Antibody substitutions against nucleoid-associated protein TTHT_1101

The target is nucleoid-associated protein TTHT_1101 from Acidobacteriota, possibly a single domain of it: MADINFLMKQAKKMQQMLQKKLEELRVEATSGGGAVKVVLNGHKEVLSLKIEDDSIIEDKEMLEDLIVAALSEGYRKVDEEVESSMKGLGGLGFPGLF

The starting antibody Fv, with heavy (H:) and light (L:) chains each numbered sequentially: VH: EVQLQESGPSLVKPSQTLSLTCSVTGDSIKLDLVSWIRKFPGNKLEYMGYIFYSGSINYHPSLKSRISITRDTSKNQYYLQLNSVTTEDTATYYCASGSHEVWGAGTTVTVSS VL: DIVLTQSPATLSVTPGDSVSLSCRASQSVRVDLHWYQQKSHESPRLLIKYINFRESGIPSRFSGSGSGTDFTLSINSVETEDFGMYFCQQDRKKPPTFGGGTKLEIK

Computed backbone of the complex, before any changes:
């Protein structure tokens, strides 16, 4: 039987590996036919927001709506990627730790 | 799967207008944007401009006075015109998709008398 | 325009060697730094986007690192299909710009 202190140390290593994997993930999302682009990591941090189509800058409400749309799509994509990653880690024999 | 292919003349005389076509084929015709990029002799790449799905256009500032990018959505074609060419415009010209970074095969254009 | 300076201009290596290619930006591009490969008679191919994120289908021997102004593409154990040109590209500030390239060649 594994020592409980050993199991806790292995769980911490797995948590650290998961956090690094989330930090390294890059998810790209767009709105308005590419007019706004965002890049998120697995922690849902916004690493980049760009207005690719300068013509929308003159319409403040449209710009705000497109930013919200791009972020919403980005969050959805991150949730999907994280879900897929958690399934892979569960297959390594550390159930419930991730 | 999306494919892009450039077409146009391989030789243009100085002071004339270079006209190129980018034809889009494959299973998707909804491109967020299409870009024009050229590679000079000596492997220098230069971004020329792009056109969005909305029809909005952005040009490289150094080319703005003589470049025109247009499209015909019914034909899935995108067009590049470069006016008043010189021998320094000799390059391989590419169109590329922004969403997947899919590139055409490129077309080499020589500007000479 | 943001200038991307790549070094060295040429790397001559034997298959199995590990190499690092440098890209330095004239001002910060934050995370908006990407790497392309171009083999002879082919179009450019996106390898890595946003500093360190490998595009789908790119072998794990390719990796990216760096921040702000200094970036590195690493190839662990070069294979014969890896020889060709490598370009960094930024799209943080308009216009997007490319580095001058590094040629990876045999021996």
């Amino acid at each position: 039987m594994a020592d409980i202190n050993f199991l806790m140390k292995q769980a911490k290593k797995m948590q650290q590996m998961l956090q690094k994997k989330l930090e390294e993930l890059r998810v790209e999302a767009t709105s308005g036919g590419g007019a706004v682009k965002v890049v998120l990591n697995g922690h849902k941090e916004v690493l980049s927001l760009k207005i690719e189509d300068d013509s929308i800058i003159e319409d403040k409400e449209m710009l705000e709506d497109l930013i919200v749309a791009a972020l919403s799509e980005g969050y959805r994509k991150v949730d999907e990627e994280v879900e897929s990653s958690m399934k892979g880690l569960g297959g390594l024999g550390f159930p419930g730790l991730f | 799967e999306v494919q892009l292919q450039e077409s146009g003349p391989s030789l243009v005389k100085p002071s004339q207008t270079l006209s190129l076509t980018c034809s889009v084929t494959g299973d998707s015709i909804k491109l967020d944007l299409v870009s024009w990029i050229r590679k000079f002799p000596g492997n220098k790449l230069e971004y020329m401009g792009y056109i969005f799905y909305s029809g909005s256009i952005n040009y490289h500032p150094s080319l703005k006075s003589r470049i025109s990018i247009t499209r015909d959505t019914s034909k899935n074609q995108y067009y590049l015109q470069l006016n008043s060419v010189t021998t320094e415009d000799t390059a391989t010209y590419y169109c590329a998709s922004g969403s997947h970074e899919v590139w055409g095969a490129g077309t080499t254009v020589t500007v000479s008398s | 325009d943001i200038v991307l300076t790549q070094s060295p201009a040429t790397l001559s290596v034997t298959p199995g060697d590990s190499v690092s290619l440098s890209c330095r930006a004239s001002q910060s591009v934050r995370v908006d730094l990407h790497w392309y490969q171009q083999k002879s008679h082919e179009s450019p191919r996106l390898l890595i986007k946003y500093i360190n994120f490998r595009e789908s289908g790119i072998p794990s021997r390719f990796s990216g690192s760096g921040s702000g102004t200094d970036f590195t593409l690493s190839i662990n154990s070069v294979e014969t299909e890896d020889f060709g040109m490598y370009f960094c590209q930024q799209d943080r500030k308009k216009p997007p710009t490319f580095g001058g390239g590094t040629k990876l060649e045999i021996k």

Every structure and effect here comes from computational prediction, not from measurement.

Q: What is the predicted binding verdict on D to P at position L:91?

A: Unfavorable: weaker binding than the starting design, which remains the reference, or best design so far. L:D91 in CDR-L3 forms a salt bridge with target K50. Proline keeps a backbone hydrogen bond to that lysine, and L:R92 adds another, but the salt bridge disappears, as does that of L:D32. Backbone bonds apparently cannot make up for the lost charge pairing.

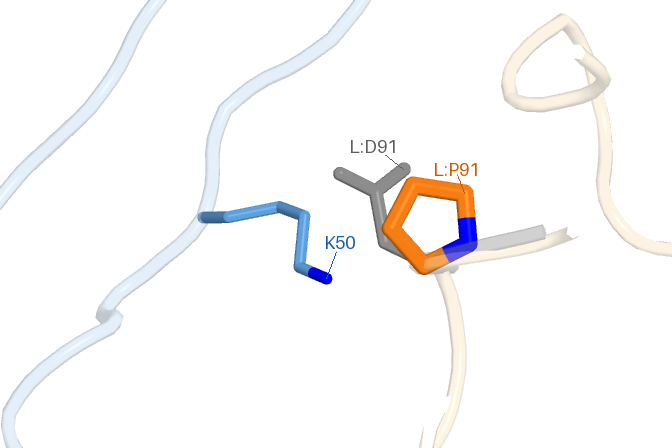
D to P at L:91 beside target K50, with the old side chain gray, the new one orange and the target blue. Each close-up shows one of several predicted models, with close polar atoms joined by dashes; only those that persist from model to model count as bonds in the text.

Q: Do F to L at position H:52, S to A at H:56 and N to K at L:52 improve predicted recognition of the target?

A: Yes, recognition improves, and this variant becomes the reference. In CDR-H2, leucine covers the same target loop residues as phenylalanine, G34, E52 and D53. H:A56 trades hydrogen bonds to target D53 and S55 for packing against D53. L:K52 replaces a marginal contact with a positive charge near target R26, normally a liability. Elsewhere, H:S54 gains a backbone bond to target G33 and L:K49 pairs with target E28, while L:D32 loses its salt bridge. No single substitution can take the credit.

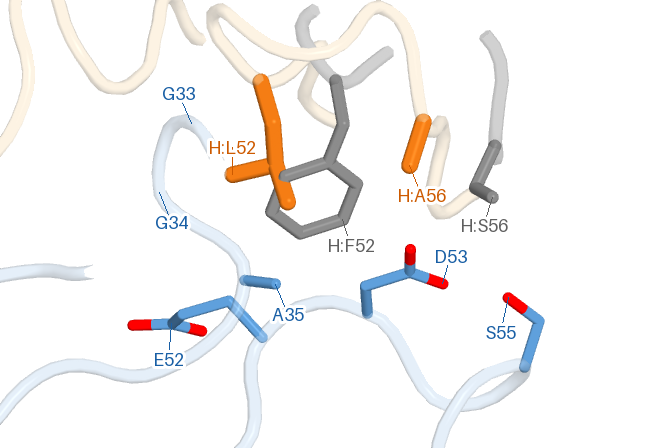
F to L at H:52 and S to A at H:56, with target G33, G34, E52 and D53.

Q: Following L to W at position H:52 and F to I at L:53, how does modelled binding compare with the reference?

A: It is far worse, with no reliable bound arrangement. In the reference, H:L52 fits against target G34, E52 and D53, while L:F53 in CDR-L2 rests on target E24 and R26. Tryptophan may be too bulky for the loops, but either substitution could be responsible.

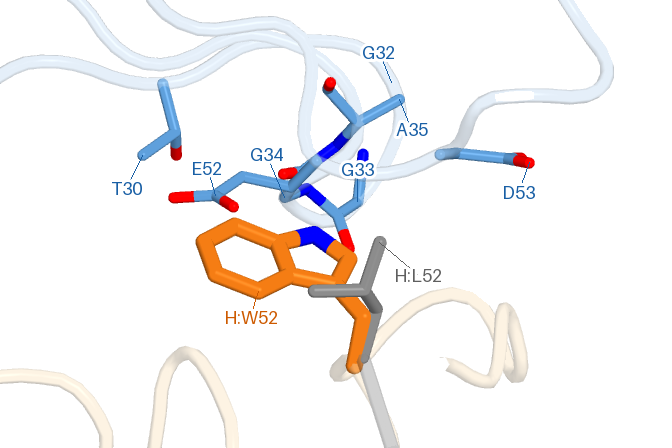
L to W at H:52, laid onto the reference pose, with target G33, G34, E52 and D53.

Q: Is a variant with D to I at position H:32, Y to D at H:50 and N to D at H:58 expected to out-bind the reference?

A: No, it falls far short and cannot be placed with confidence. Isoleucine cannot reproduce the hydrogen bond from H:D32 to target T30. H:Y50 hydrogen-bonds to both the side chain and backbone of target E52, which a short, acidic aspartate might repel instead. H:N58 has no stable contact to lose.

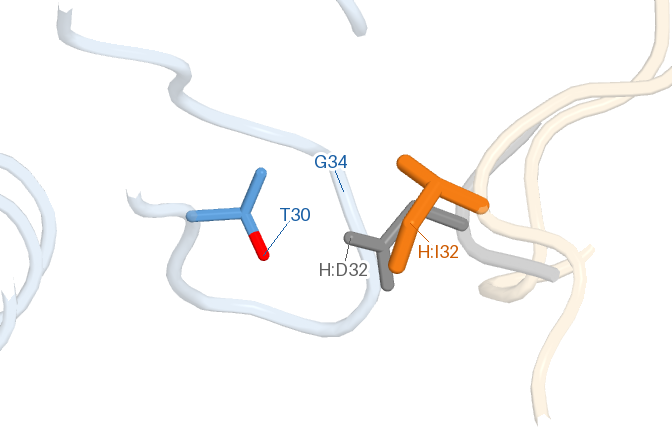
D to I at H:32, with target T30 and G34.

Q: What is the computed verdict on Y to G at position H:50 with D to F at L:91?

A: Unfavorable: weaker binding. Glycine gives up the tyrosine's hold on target E52. L:F91 makes a backbone bond to target K50 but no salt bridge, and the positive L:R92 now lies near that lysine. L:D32 also loses its bond to target S48. Both uncharged replacements at L:91 thus accompany a decline, although here the missing tyrosine may contribute.

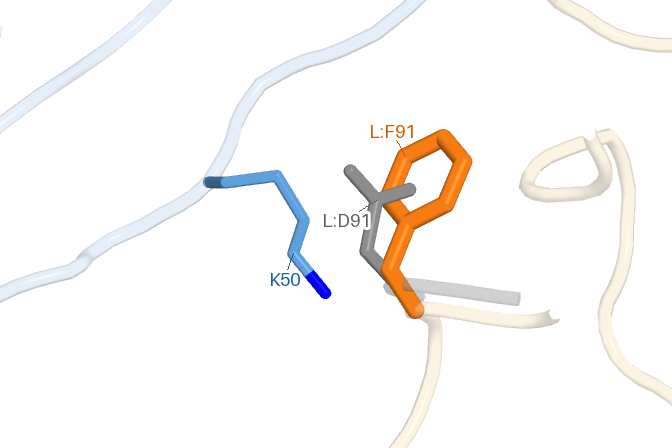
D to F at L:91, with target K50.

Q: Do Y to L at position H:50, V to I at L:31 and K to Y at L:94 confer better predicted recognition?

A: No, recognition worsens sharply, and no dependable complex emerges. Leucine lacks the hydroxyl with which H:Y50 can bond to target E52. Tyrosine lacks the charge with which L:K94 pairs with target D54. L:V31 only grazes target L47 and S48, so the two polar losses seem the likelier causes.

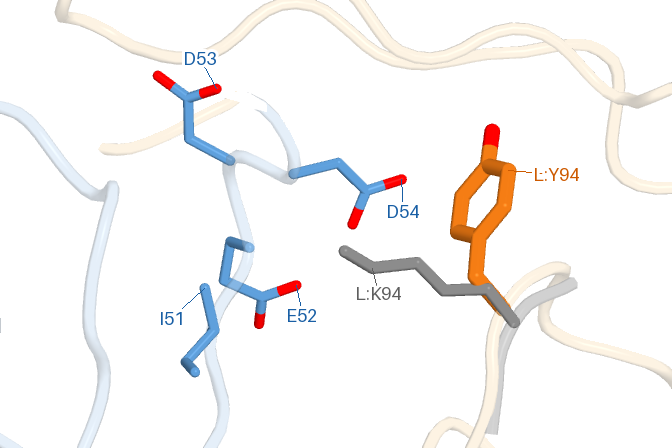
K to Y at L:94, with target I51, E52, D53 and D54.

Q: After L to G at position H:52, Y to L at H:53 and D to E at L:32, how does predicted binding compare?

A: It is much worse than the reference, and the binder's placement is uncertain. Glycine removes the side chain that lies against target G34, E52 and D53. H:Y53 nestles against target G33 and shares a backbone bond with it. Glutamate keeps the charge of L:D32, but its extra length may misplace the bond to target S48. These effects cannot be separated.

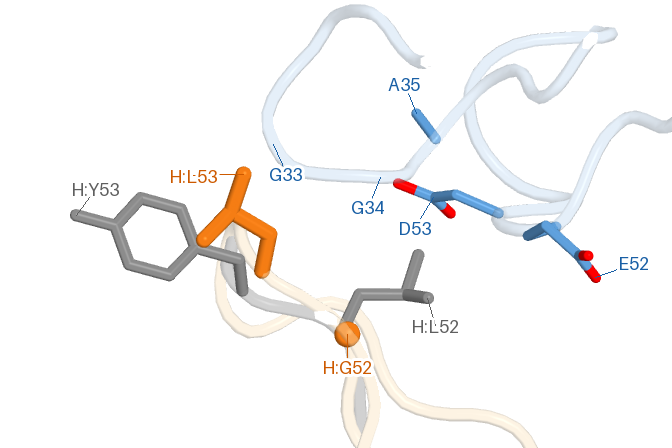
L to G at H:52 and Y to L at H:53, laid onto the reference pose, with target G33, G34, E52 and D53.

Q: Can L to I at position H:33, D to L at L:32 and R to V at L:92 beat the reference in predicted binding?

A: No, the variant falls well short, without a convincing docked structure. H:L33 only brushes target E52, and L:R92 is similarly marginal at target L49 and K50. The clearest chemical loss is at L:32 in CDR-L1, where leucine cannot hydrogen-bond to S48 on the target's strand, though that change is not tested alone.

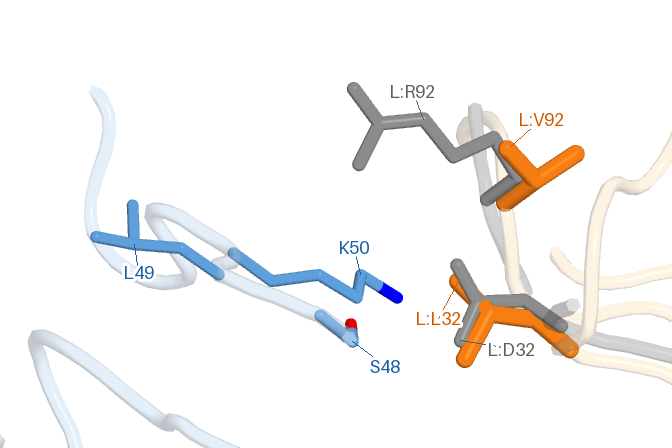
D to L at L:32 and R to V at L:92, with target S48, L49 and K50.

Q: What is the modelled verdict on L to N at position H:52?

A: Strongly unfavorable: much weaker binding, with no trustworthy pose. This substitution stands alone, so the position clearly matters. Asparagine is close to leucine in size but polar. The patch formed by target G34, E52 and D53 therefore seems to favor nonpolar packing despite its acidic residues, which fits its accepting both phenylalanine and leucine.

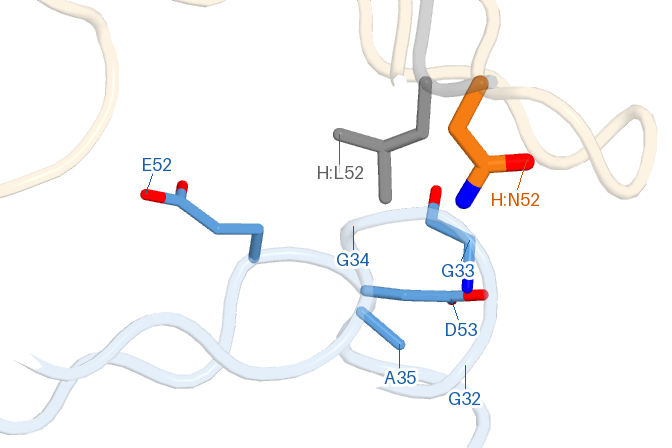
L to N at H:52, with target G33, G34, E52 and D53.

Q: Does D to W at position L:32 improve predicted recognition?

A: No, recognition is far worse, and the model finds no credible binding mode. A large ring replaces the small carboxylate that bonds to target S48. Crowding, loss of that bond or both could explain it. The earlier decline with glutamate would also fit a site that needs precise geometry.

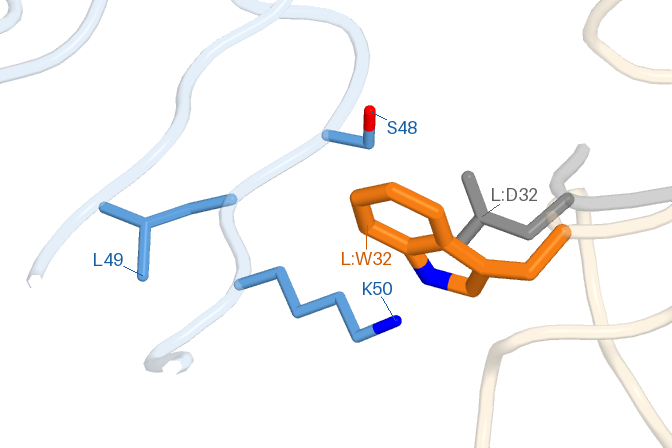
D to W at L:32, with target S48, L49 and K50.

Q: Following Y to V at position L:50 and K to Y at L:94, how does computed binding compare with the reference?

A: It is far worse, and the complex is left unresolved. L:Y50 in CDR-L2 lies across E28 and V39 on the target's strands and hydrogen-bonds to E28. Valine has neither the reach nor the hydroxyl. Tyrosine at L:94 again removes the charge facing target D54, so the blame cannot be assigned.

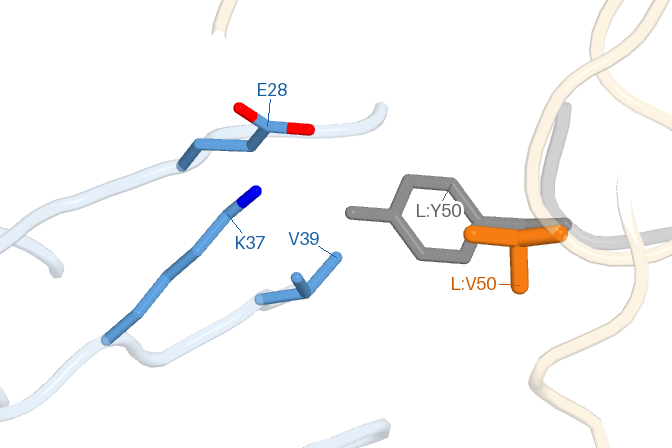
Y to V at L:50, laid onto the reference pose, with target E28, K37 and V39.

Q: Is the variant with L to Q at position H:33 predicted to out-bind the reference?

A: Yes, and it becomes the new reference. Both side chains at this CDR-H1 position only skim target E52, and the contact gained lies elsewhere, between L:K49 and target R26. A polar amide may suit the acidic neighbor better than leucine does, but the contacts do not really explain the gain.

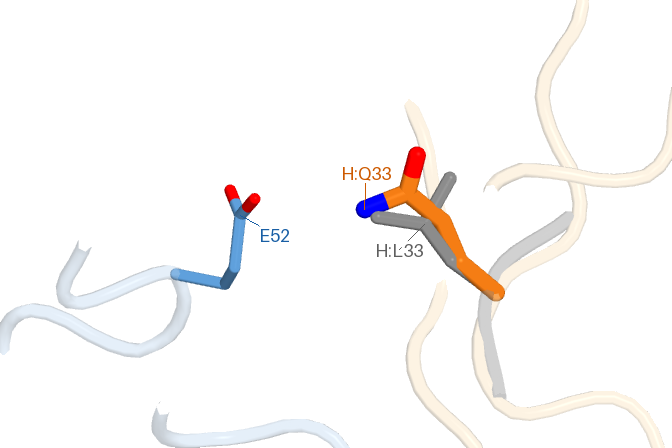
L to Q at H:33, with target E52.

Q: What is the predicted verdict on E to D at position H:101?

A: Indifferent: no real change, so glutamate stays. Neither acid at this CDR-H3 position makes lasting contact with the target, and shortening the side chain presumably leaves the interface undisturbed.

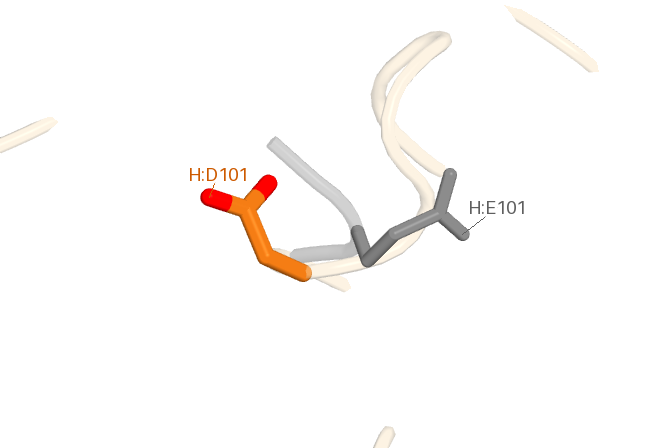
E to D at H:101, with no target residue close enough to be drawn.

Q: Do Y to P at position H:53 and D to N at L:32 confer better modelled recognition?

A: No, recognition drops steeply, and no firm pose is found. Proline lacks a backbone NH and constrains the loop, which could disrupt the backbone bond between H:Y53 and target G33. Asparagine keeps the size of L:D32 and could in principle bond to target S48, but it drops the charge. Either change may be the cause.

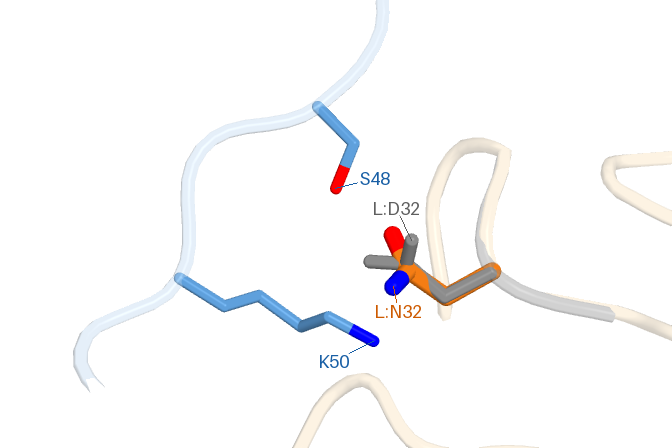
D to N at L:32, laid onto the reference pose, with target S48 and K50.

Q: After F to A at position L:53 and K to R at L:94, how does predicted binding compare?

A: It is better, and this variant becomes the reference. Phenylalanine touches target E24, L25, R26 and L47, whereas alanine keeps only R26, so the ring appears dispensable. Arginine preserves the salt bridge to target D54 and the bond to the E52 backbone, though not the one to I51. L:Y50 gains a backbone bond to target R26, L:K52 settles against target E24, and H:D32 meets target G34. L:K49 no longer sits near the positive target R26 and K37, which may relieve repulsion. The gain belongs to the pair.

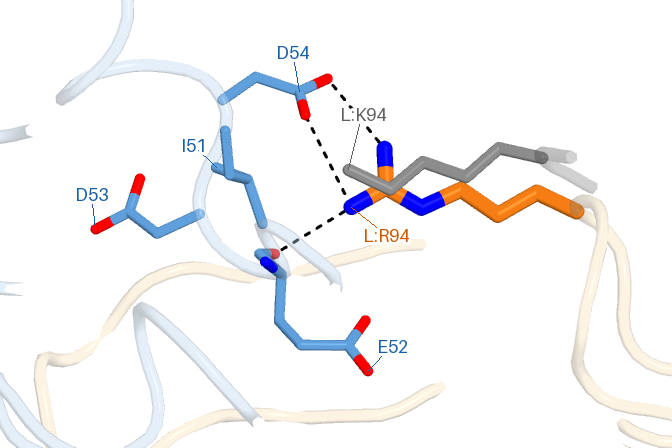
K to R at L:94, with target I51, E52, D53 and D54.

Q: Is a variant with S to L at position H:54 and N to Y at H:58 expected to out-bind the reference?

A: No, it ties, and neither substitution is kept. H:S54 sits against target G33 and bonds to it backbone to backbone, while leucine makes only glancing contact with G32 and G33. Neither residue at H:58 engages the target consistently. L:R94 also loses its bond to the target E52 backbone. The contacts do not explain why these losses cost so little.

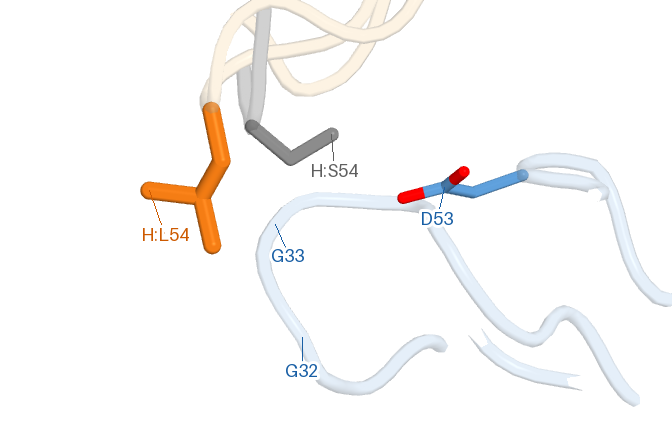
S to L at H:54, with target G32, G33 and D53.

The best design overall carries H:Q33, H:L52, H:A56, L:K52, L:A53 and L:R94. It has a confidently modelled interface and is predicted to bind far better than the starting design.

Its sequence is: VH: EVQLQESGPSLVKPSQTLSLTCSVTGDSIKLDQVSWIRKFPGNKLEYMGYILYSGAINYHPSLKSRISITRDTSKNQYYLQLNSVTTEDTATYYCASGSHEVWGAGTTVTVSS VL: DIVLTQSPATLSVTPGDSVSLSCRASQSVRVDLHWYQQKSHESPRLLIKYIKARESGIPSRFSGSGSGTDFTLSINSVETEDFGMYFCQQDRKRPPTFGGGTKLEIK

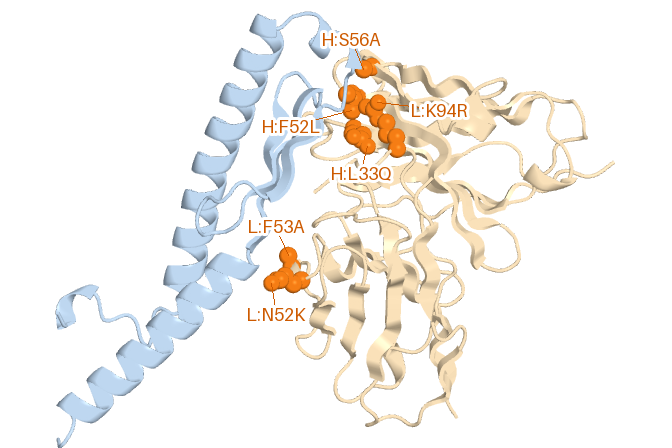
The whole final complex, with the target pale blue, the binder pale orange and the side chains that differ from the start as orange spheres.

At the target's glycine loop and neighboring E52 and D53, the predictions favor a nonpolar side chain of moderate size at H:52, a small residue at H:56 and glutamine over leucine at H:33. They also support keeping H:D32 for target T30, H:Y50 for E52 and H:Y53 for G33, although these three are only changed in combinations.

Along the target's strands, the predictions favor an acid at L:91 facing K50, aspartate at L:32 for S48 and, less certainly, tyrosine at L:50 over E28 and V39. A positive side chain at L:94 suits target D54. The best design also pairs L:K52 with target E23 and needs only alanine at L:53.

The clearest things to avoid are asparagine at H:52, tryptophan at L:32 and proline in place of the acid at L:91, since each weakens predicted binding on its own. Tyrosine at L:94, proline at H:53, and tryptophan or glycine at H:52 are suspect, but appear only alongside other substitutions.